The target is a DUF2695 domain-containing protein from Planctomycetota.

Target sequence: MSDPKADARAKLGLSADQFKSLRAFLDGSSFKIKPVCDHSHTRTEEWAGRMGLDMEALVDVLKSMGGACDCKVLAQVTPDKFGW

Starting nanobody, numbered sequentially along the chain: QVQLVESGGGSVQAGGSLRLSCAASGSISGIDMMGWFRQAPGKEREGVAALTTRSGTTYYANSVKGRFTVSLDNAKNTVYLQMNSLKPEDTALYYCAAREFYISPDGSFSEKNYWGQGTQVTVSA

In silico complex, binder last:
């Protein structure tokens, strides 16, 4: 018996607080400018490195959830998918 | 404590160019984004352009895309705004801004913004 949100949390491998910090890191709202998509995970990888996490593993998981790039991570990999 | 000092403002005719500079000093190790805001009389302050200091990802407001270029000289900790094809509606007080962002492995984080005092750009028809 599976809970889709619990399965998503297990796959993501981040705590709720870690996930919130990733979103805050990616979010350009402090400059009130919508991100220009560069079709990369450059910012996510920078965050992962500062957190001491496996960058490739994280990016692969995020891609599987619709996070094809940094802007898609922010737009598509949302807290509601995890019950947060 | 972070200090931001802008320069390069002035008056120019429409179609002209200006280059703004903003030098950052102080405790700058936590700065992860720098950029520019502007505020015209009677309007709210708006973001213009920004970049990430480590990765160099750039951000532009739609109204300035293709005309303005933001860049960083890491050796001088100085961010620039090259403004080309200026229009009267670009007239505003331009502010340098920096974001300090700290994260820890447990996911706790903090952010703080720093502002310069602004430099005036006036574009006449």
């Amino acid at each position: 018996m599976s809970d889709p949100k619990a399965d998503a949390r297990a796959k993501l491998g981040l705590s709720a607080d870690q996930f919130k910090s990733l979103r805050a890191f990616l979010d350009g709202s402090s400059f009130k400018i919508k991100p220009v998509c560069d079709h990369s995970h450059t910012r996510t990888e920078e965050w992962a490195g500062r957190m001491g996490l496996d960058m490739e593993a994280l990016v692969d998981v995020l891609k599987s959830m619709g996070g094809a790039c940094d802007c898609k991570v922010l737009a598509q990999v949302t807290p509601d998918k995890f019950g947060w | 404590q972070v200090q931001l000092v802008e320069s390069g403002g002035g008056s120019v005719q429409a179609g002209g160019s200006l280059r703004l500079s903003c030098a950052a000093s102080g405790s700058i190790s936590g700065i992860d984004m720098m950029g520019w805001f502007r505020q015209a009389p009677g309007k709210e302050r708006e973001g213009v352009a920004a970049l990430t200091t480590r990765s160099g990802t750039t951000y532009y407001a739609n109204s300035v895309k293709g005309r303005f270029t933001v860049s960083l000289d890491n050796a001088k900790n100085t961010v620039y705004l090259q403004m080309n094809s200026l229009k009267p509606e670009d007239t505003a007080l331009y502010y340098c801004a920096a974001r300090e962002f700290y994260i820890s492995p447990d996911g706790s984080f903090s952010e703080k913004n720093y502002w310069g005092q602004g430099t005036q750009v006036t574009v006449s028809a």

Every structure and outcome here comes from computational prediction, and no binding was measured.

## Step 1: Position 109

Q: What does Phe109Glu do in the binder's CDR3?

A: It is computed to be strongly unfavorable. The phenylalanine ring lies against the target's helical Lys20, Ser21 and Ala24, whereas with glutamate the complex cannot be modelled reliably. This patch seems to need nonpolar cover, which a carboxylate cannot supply.

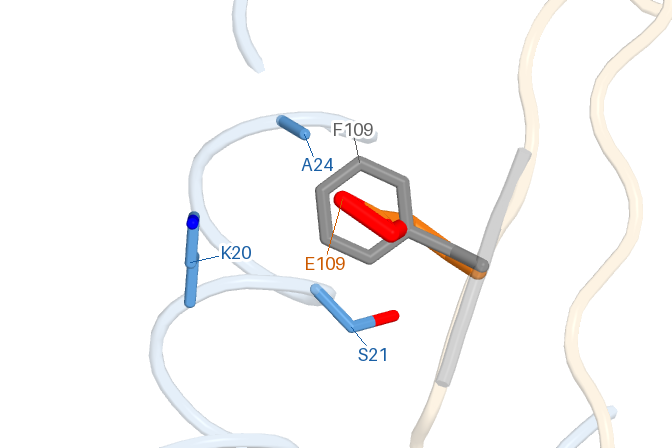
Phe109Glu beside target Lys20, Ser21 and Ala24, with the old side chain gray, the new one orange and target residues blue. Each close-up shows one of several predicted models, with close polar atoms joined by dashes; the text goes by what most predictions agree on, which may be fewer bonds.

## Step 2: Position 54

Q: How does Arg54Val in CDR2 fare?

A: The calculation is indifferent. Arginine forms a salt bridge with target Glu46 but sits near the like-charged target Arg50. Valine still touches Glu46 and sheds both attraction and repulsion, which may cancel.

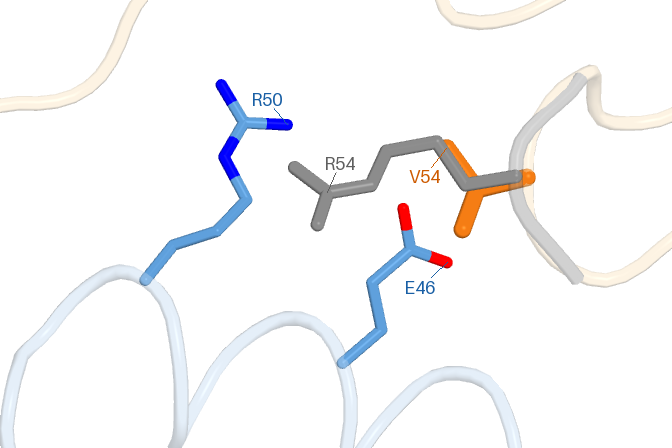
Arg54Val with target Glu46 and Arg50.

## Step 3: Position 106

Q: Does Asp106Ser in CDR3 matter?

A: It is computed to be neutral. Both side chains only graze target Ser15, Asp17 and Gln18, so the charge probably contributes little.

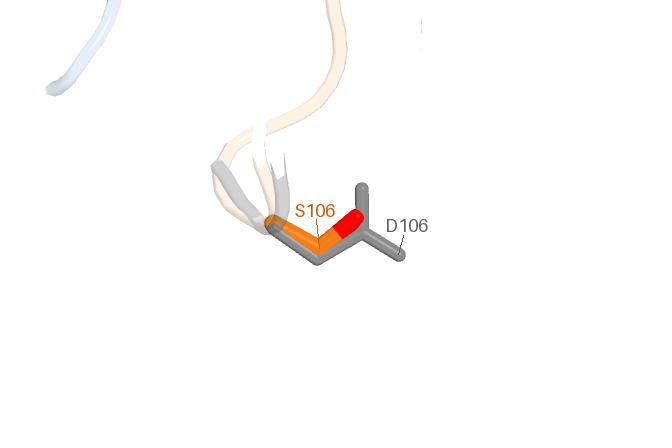
Asp106Ser, with no target residue near enough to draw.

## Step 4: Position 59

Q: What follows from Tyr59Phe in CDR2?

A: The prediction hardly moves. Without its hydroxyl, the ring keeps contact with target Pro35 and adds target Ile33. Binder Asp32 loses its salt bridge to target Arg43, with no net penalty.

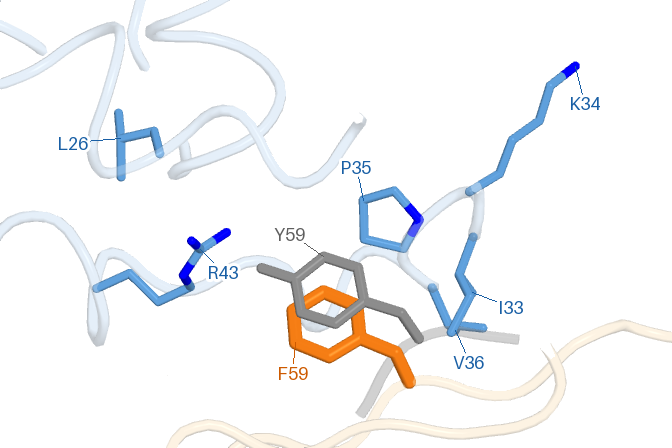
Tyr59Phe among target residues including Ile33, Lys34, Pro35 and Val36.

## Step 5: Position 32

Q: What is the effect of Asp32Gly in CDR1?

A: The calculation strongly disfavors it. Aspartate pairs with target Arg43, and the glycine variant has no trustworthy docked structure. Since step 4 lost that salt bridge harmlessly, glycine may also be loosening the binder's loop.

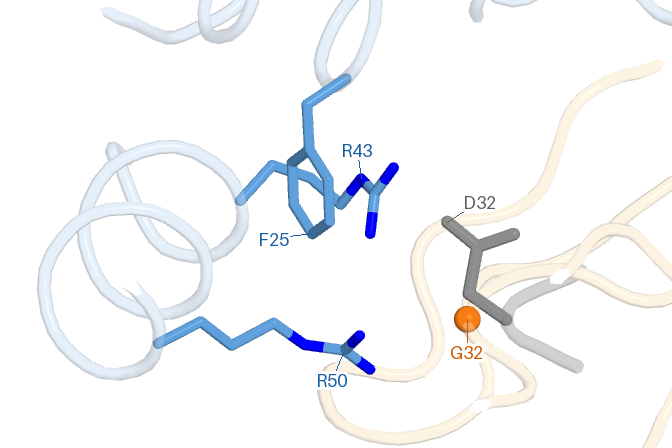
Asp32Gly with target Phe25, Arg43 and Arg50.

## Step 6: Position 103

Q: How is Ile103Arg in CDR3 judged?

A: It is computed to be very unfavorable. Isoleucine nestles against target Trp47, Arg50 and Met51, while arginine finds no lasting partner. Binder Arg99 and Pro105 also lose hydrogen bonds to target Asp27 and Gln18, respectively. A positive charge probably suits neither this greasy surface nor the neighboring Arg50.

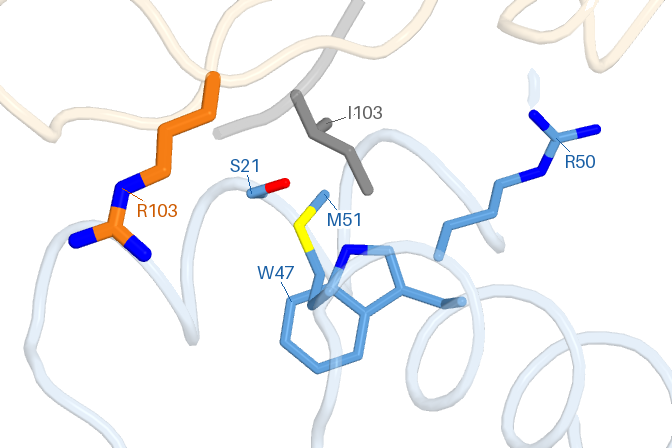
Ile103Arg with target Ser21, Trp47, Arg50 and Met51.

## Step 7: Position 101

Q: What happens with Phe101Met in CDR3?

A: The computed outcome is essentially unchanged. Methionine covers target Ala24 and Phe25 as the ring does, although the backbone hydrogen bond to target Arg50 disappears. Binder Tyr59 and Tyr60 pick up target Lys34 and Val36, respectively. Nonpolar bulk seems to matter more here than aromaticity.

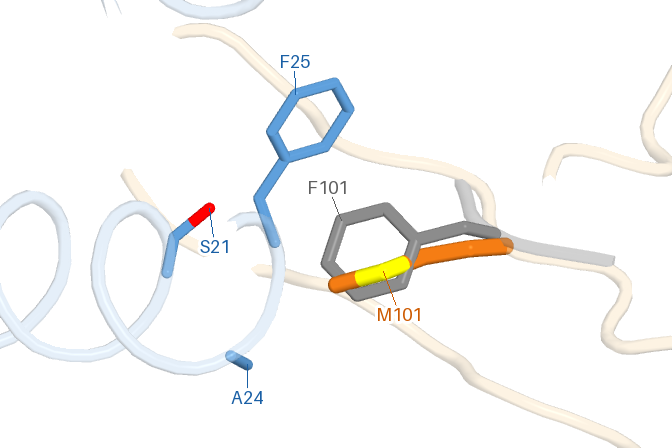
Phe101Met with target Ser21, Ala24 and Phe25.

## Step 8: Position 107

Q: What does Gly107Ile do in CDR3?

A: It is disfavored by the calculation. Glycine skims target Asp17, Gln18, Ser21 and Met51, but isoleucine holds no consistent contact. Binder Phe101 loses target Ala24 and Arg50, and the Asp32 salt bridge breaks, while binder Thr53 and Arg54 engage Arg50. A branched side chain may distort the loop and shift the binder.

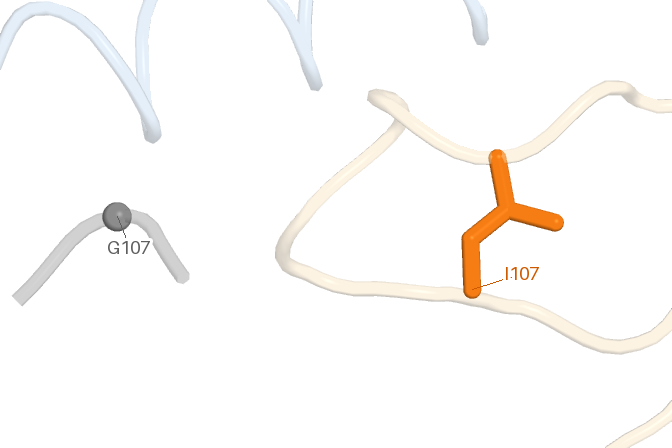
Gly107Ile, with the old binder overlaid on the new pose and no target residue near enough to draw.

## Step 9: Position 113

Q: How does Asn113Met in CDR3 compare?

A: It is computed to make little difference. Asparagine brushes target Ser30, and methionine rests on target Phe31 instead. Binder Met33, Phe37, Ala97 and Arg99 already surround that ring, so more cover may add little.

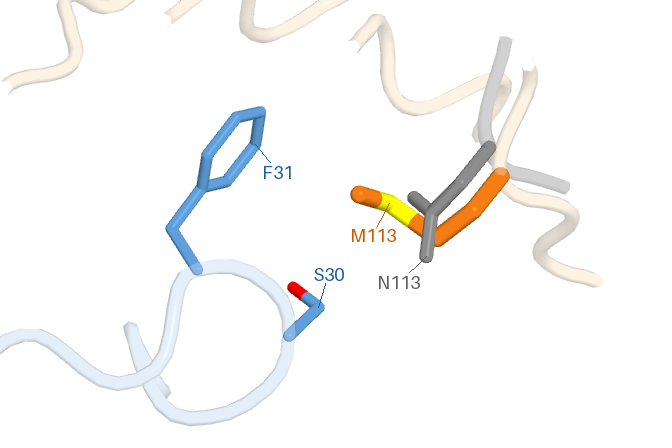
Asn113Met with target Ser30 and Phe31.

## Step 10: Positions 58, 106 and 107

Q: What comes of Thr58Val/Asp106Tyr/Gly107Thr, spanning CDR2 and CDR3?

A: The combination is computed to be unfavorable. Position 58 stays clear of the target, and Tyr106 gives up the aspartate's faint contacts. Thr107 leans on target Asp17, but binder Pro105 loses its backbone hydrogen bond to target Gln18. Replacing Gly107 is a plausible cause given step 8, though these substitutions cannot be separated.

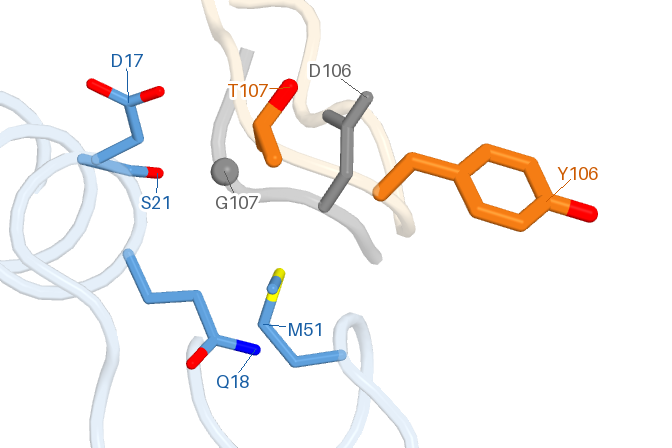
Gly107Thr and Asp106Tyr with target Asp17, Gln18, Ser21 and Met51.

## Step 11: Position 29

Q: What does the calculation make of Ser29Phe in CDR1?

A: It registers no real change. Neither residue settles against the target, so the added ring apparently has nothing to cover.

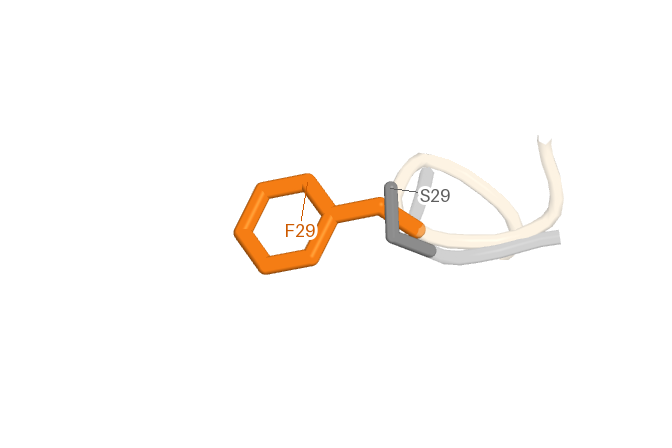
Ser29Phe, with no target residue within drawing range.

## Step 12: Position 106

Q: What about Asp106Gly in CDR3?

A: It is neither favored nor disfavored. Glycine keeps the same glancing approach to target Ser15, Asp17 and Gln18. Together with step 3, this suggests the aspartate side chain is dispensable.

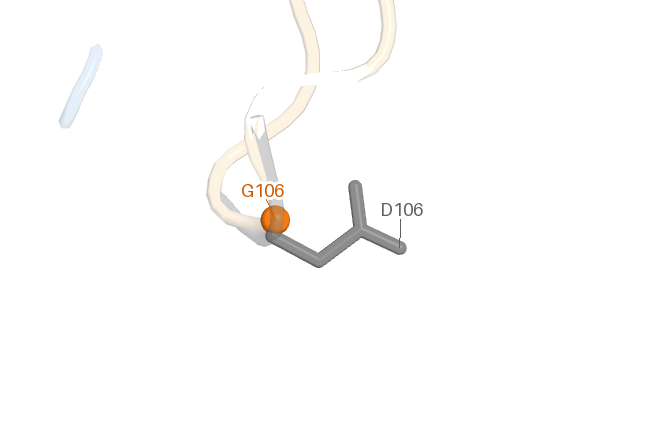
Asp106Gly, with no target residue close enough to show.

## Step 13: Position 57

Q: How does Thr57Ile in CDR2 fare?

A: It is favored by the calculation, and the variant replaces the starting nanobody as the working design. Threonine scarcely reaches target Asp38 and Thr42. Isoleucine fits against both, plus target Val36 and Arg43. The larger nonpolar side chain probably fills spare room between the target's loop and helix.

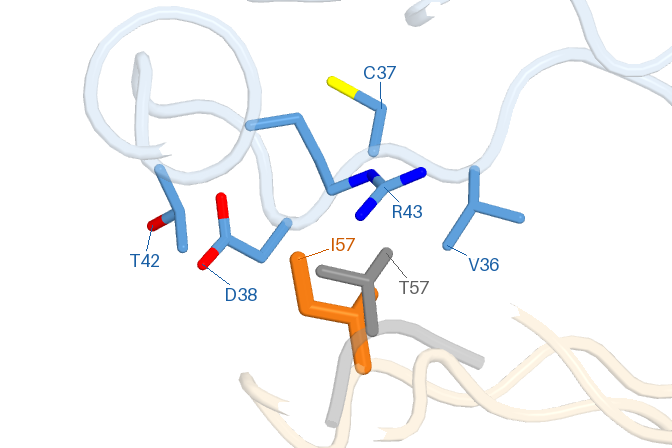
Thr57Ile with target Val36, Cys37, Asp38, Thr42 and Arg43.

## Step 14: Position 111

Q: What does Glu111Ile in CDR3 do to the working design?

A: It is computed to be favorable and is carried forward. Glutamate hydrogen-bonds to target Ser30. Isoleucine lies against that serine instead, and binder Arg99 takes up a hydrogen bond to it. Gaining nonpolar contact while keeping a polar partner for Ser30 may explain the improvement, which comes despite binder Arg54 losing its salt bridge to target Glu46.

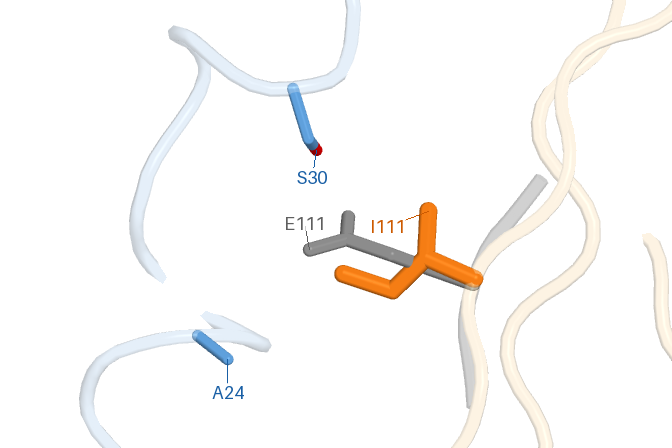
Glu111Ile with target Ala24 and Ser30.

## Step 15: Position 33

Q: What is the effect of Met33Ile in CDR1?

A: The computed result is level, and the working design keeps methionine. Methionine reaches target Phe31, Ile33 and Val36, whereas the shorter isoleucine retains only Phe31. Binder Phe37 also loses target Ile33, and binder Arg54 is no longer near target Arg50. Covering Phe31 appears to be this position's main job.

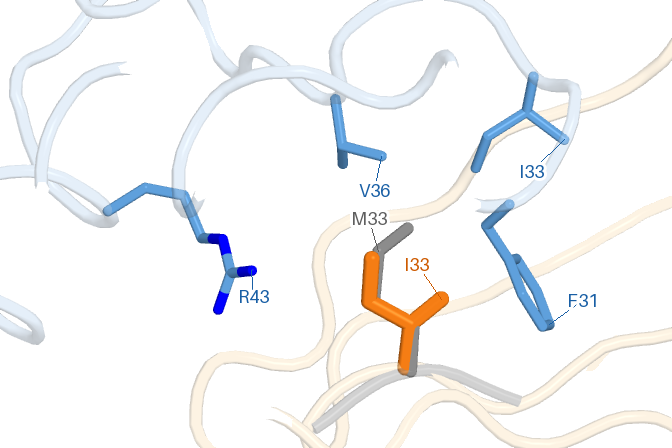
Binder Met33Ile with target Phe31, Ile33, Val36 and Arg43.

## Step 16: Position 113

Q: What follows from Asn113Lys in CDR3?

A: The calculation disfavors it, so asparagine stays. In the working design, asparagine hydrogen-bonds to the backbone of target Ser30, and lysine does likewise. Elsewhere, binder Met33 and Phe37 lose target Ile33, and Met33 loses target Val36, while binder Ala50 and Tyr59 gain target Phe31 and Pro35. Step 15 tolerated the same losses, so the contacts do not clearly explain this result.

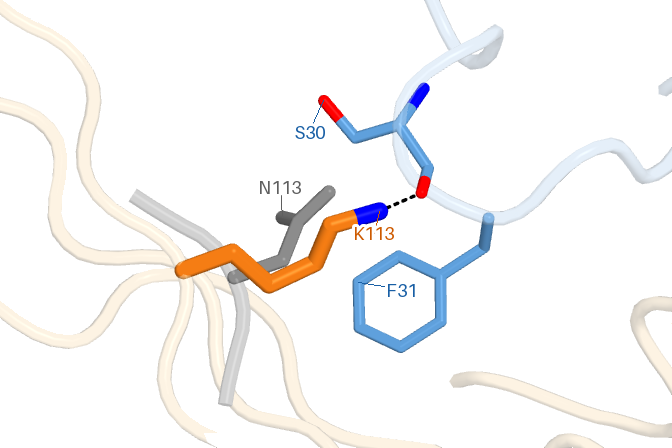
Asn113Lys with target Ser30 and Phe31.

## Step 17: Positions 30, 58 and 102

Q: What comes of Gly30Asn/Thr58Pro/Tyr102Arg, one substitution in each CDR?

A: The set is computed to be favorable and joins the working design. Binder Asn30 newly grazes target Arg50. Pro58 and Arg102 stay at the fringes of target Val36 and Arg50, respectively, like the residues they replace. Binder Met33 loses target Ile33 and Val36, and binder Arg54 is no longer close to Arg50. Reduced repulsion or stiffer loops might help, but the contacts offer no clear explanation, and no single substitution can be credited.

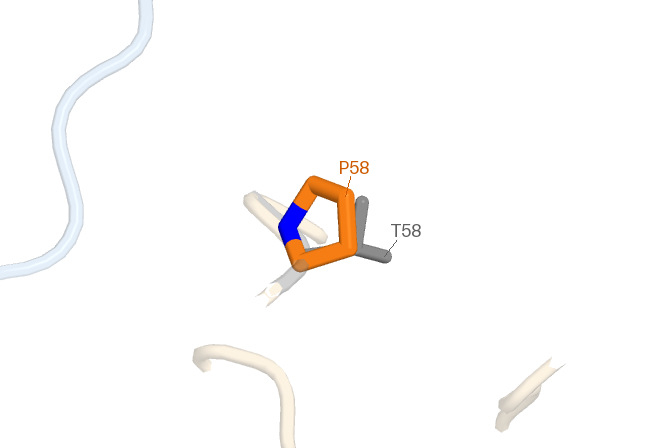
Thr58Pro, with no target residue near enough to draw.

## The resulting design

The best design overall carries Gly30Asn/Thr57Ile/Thr58Pro/Tyr102Arg/Glu111Ile. The calculation strongly favors it over the starting nanobody and models its interface with confidence.

Its sequence: QVQLVESGGGSVQAGGSLRLSCAASGSISNIDMMGWFRQAPGKEREGVAALTTRSGIPYYANSVKGRFTVSLDNAKNTVYLQMNSLKPEDTALYYCAAREFRISPDGSFSIKNYWGQGTQVTVSA

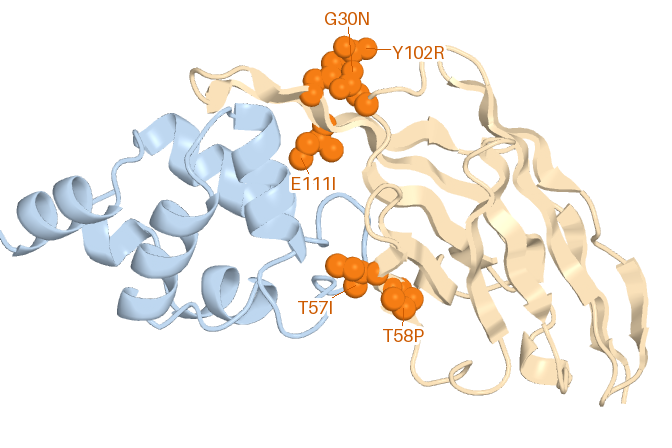
The whole final complex, with the target pale blue, the binder pale orange and side chains that differ from the start as orange spheres.

## What this target wants

The predictions favor nonpolar CDR3 side chains on the target's helices: binder Phe109 over Lys20, Ser21 and Ala24, Ile103 against Trp47 and Met51, and phenylalanine or methionine at 101 over Ala24 and Phe25. On the target's loops, they favor binder Ile57 beside Val36 through Asp38, and Ile111 against Ser30. Target Phe31 remains enclosed by binder Met33, Phe37, Ala97, Arg99 and Asn113.

Among polar residues, the predictions favor keeping binder Asp32, which faces target Arg43. Binder Arg99 hydrogen-bonds to the backbone of target Ala24, Phe25 and Asp27, though its importance was never tested by substitution.

Binder positions 29, 54, 59 and 106 tolerate the single substitutions tried. The predictions argue against glutamate at 109, arginine at 103, glycine at 32, lysine at 113 and a bulky branched residue in place of Gly107.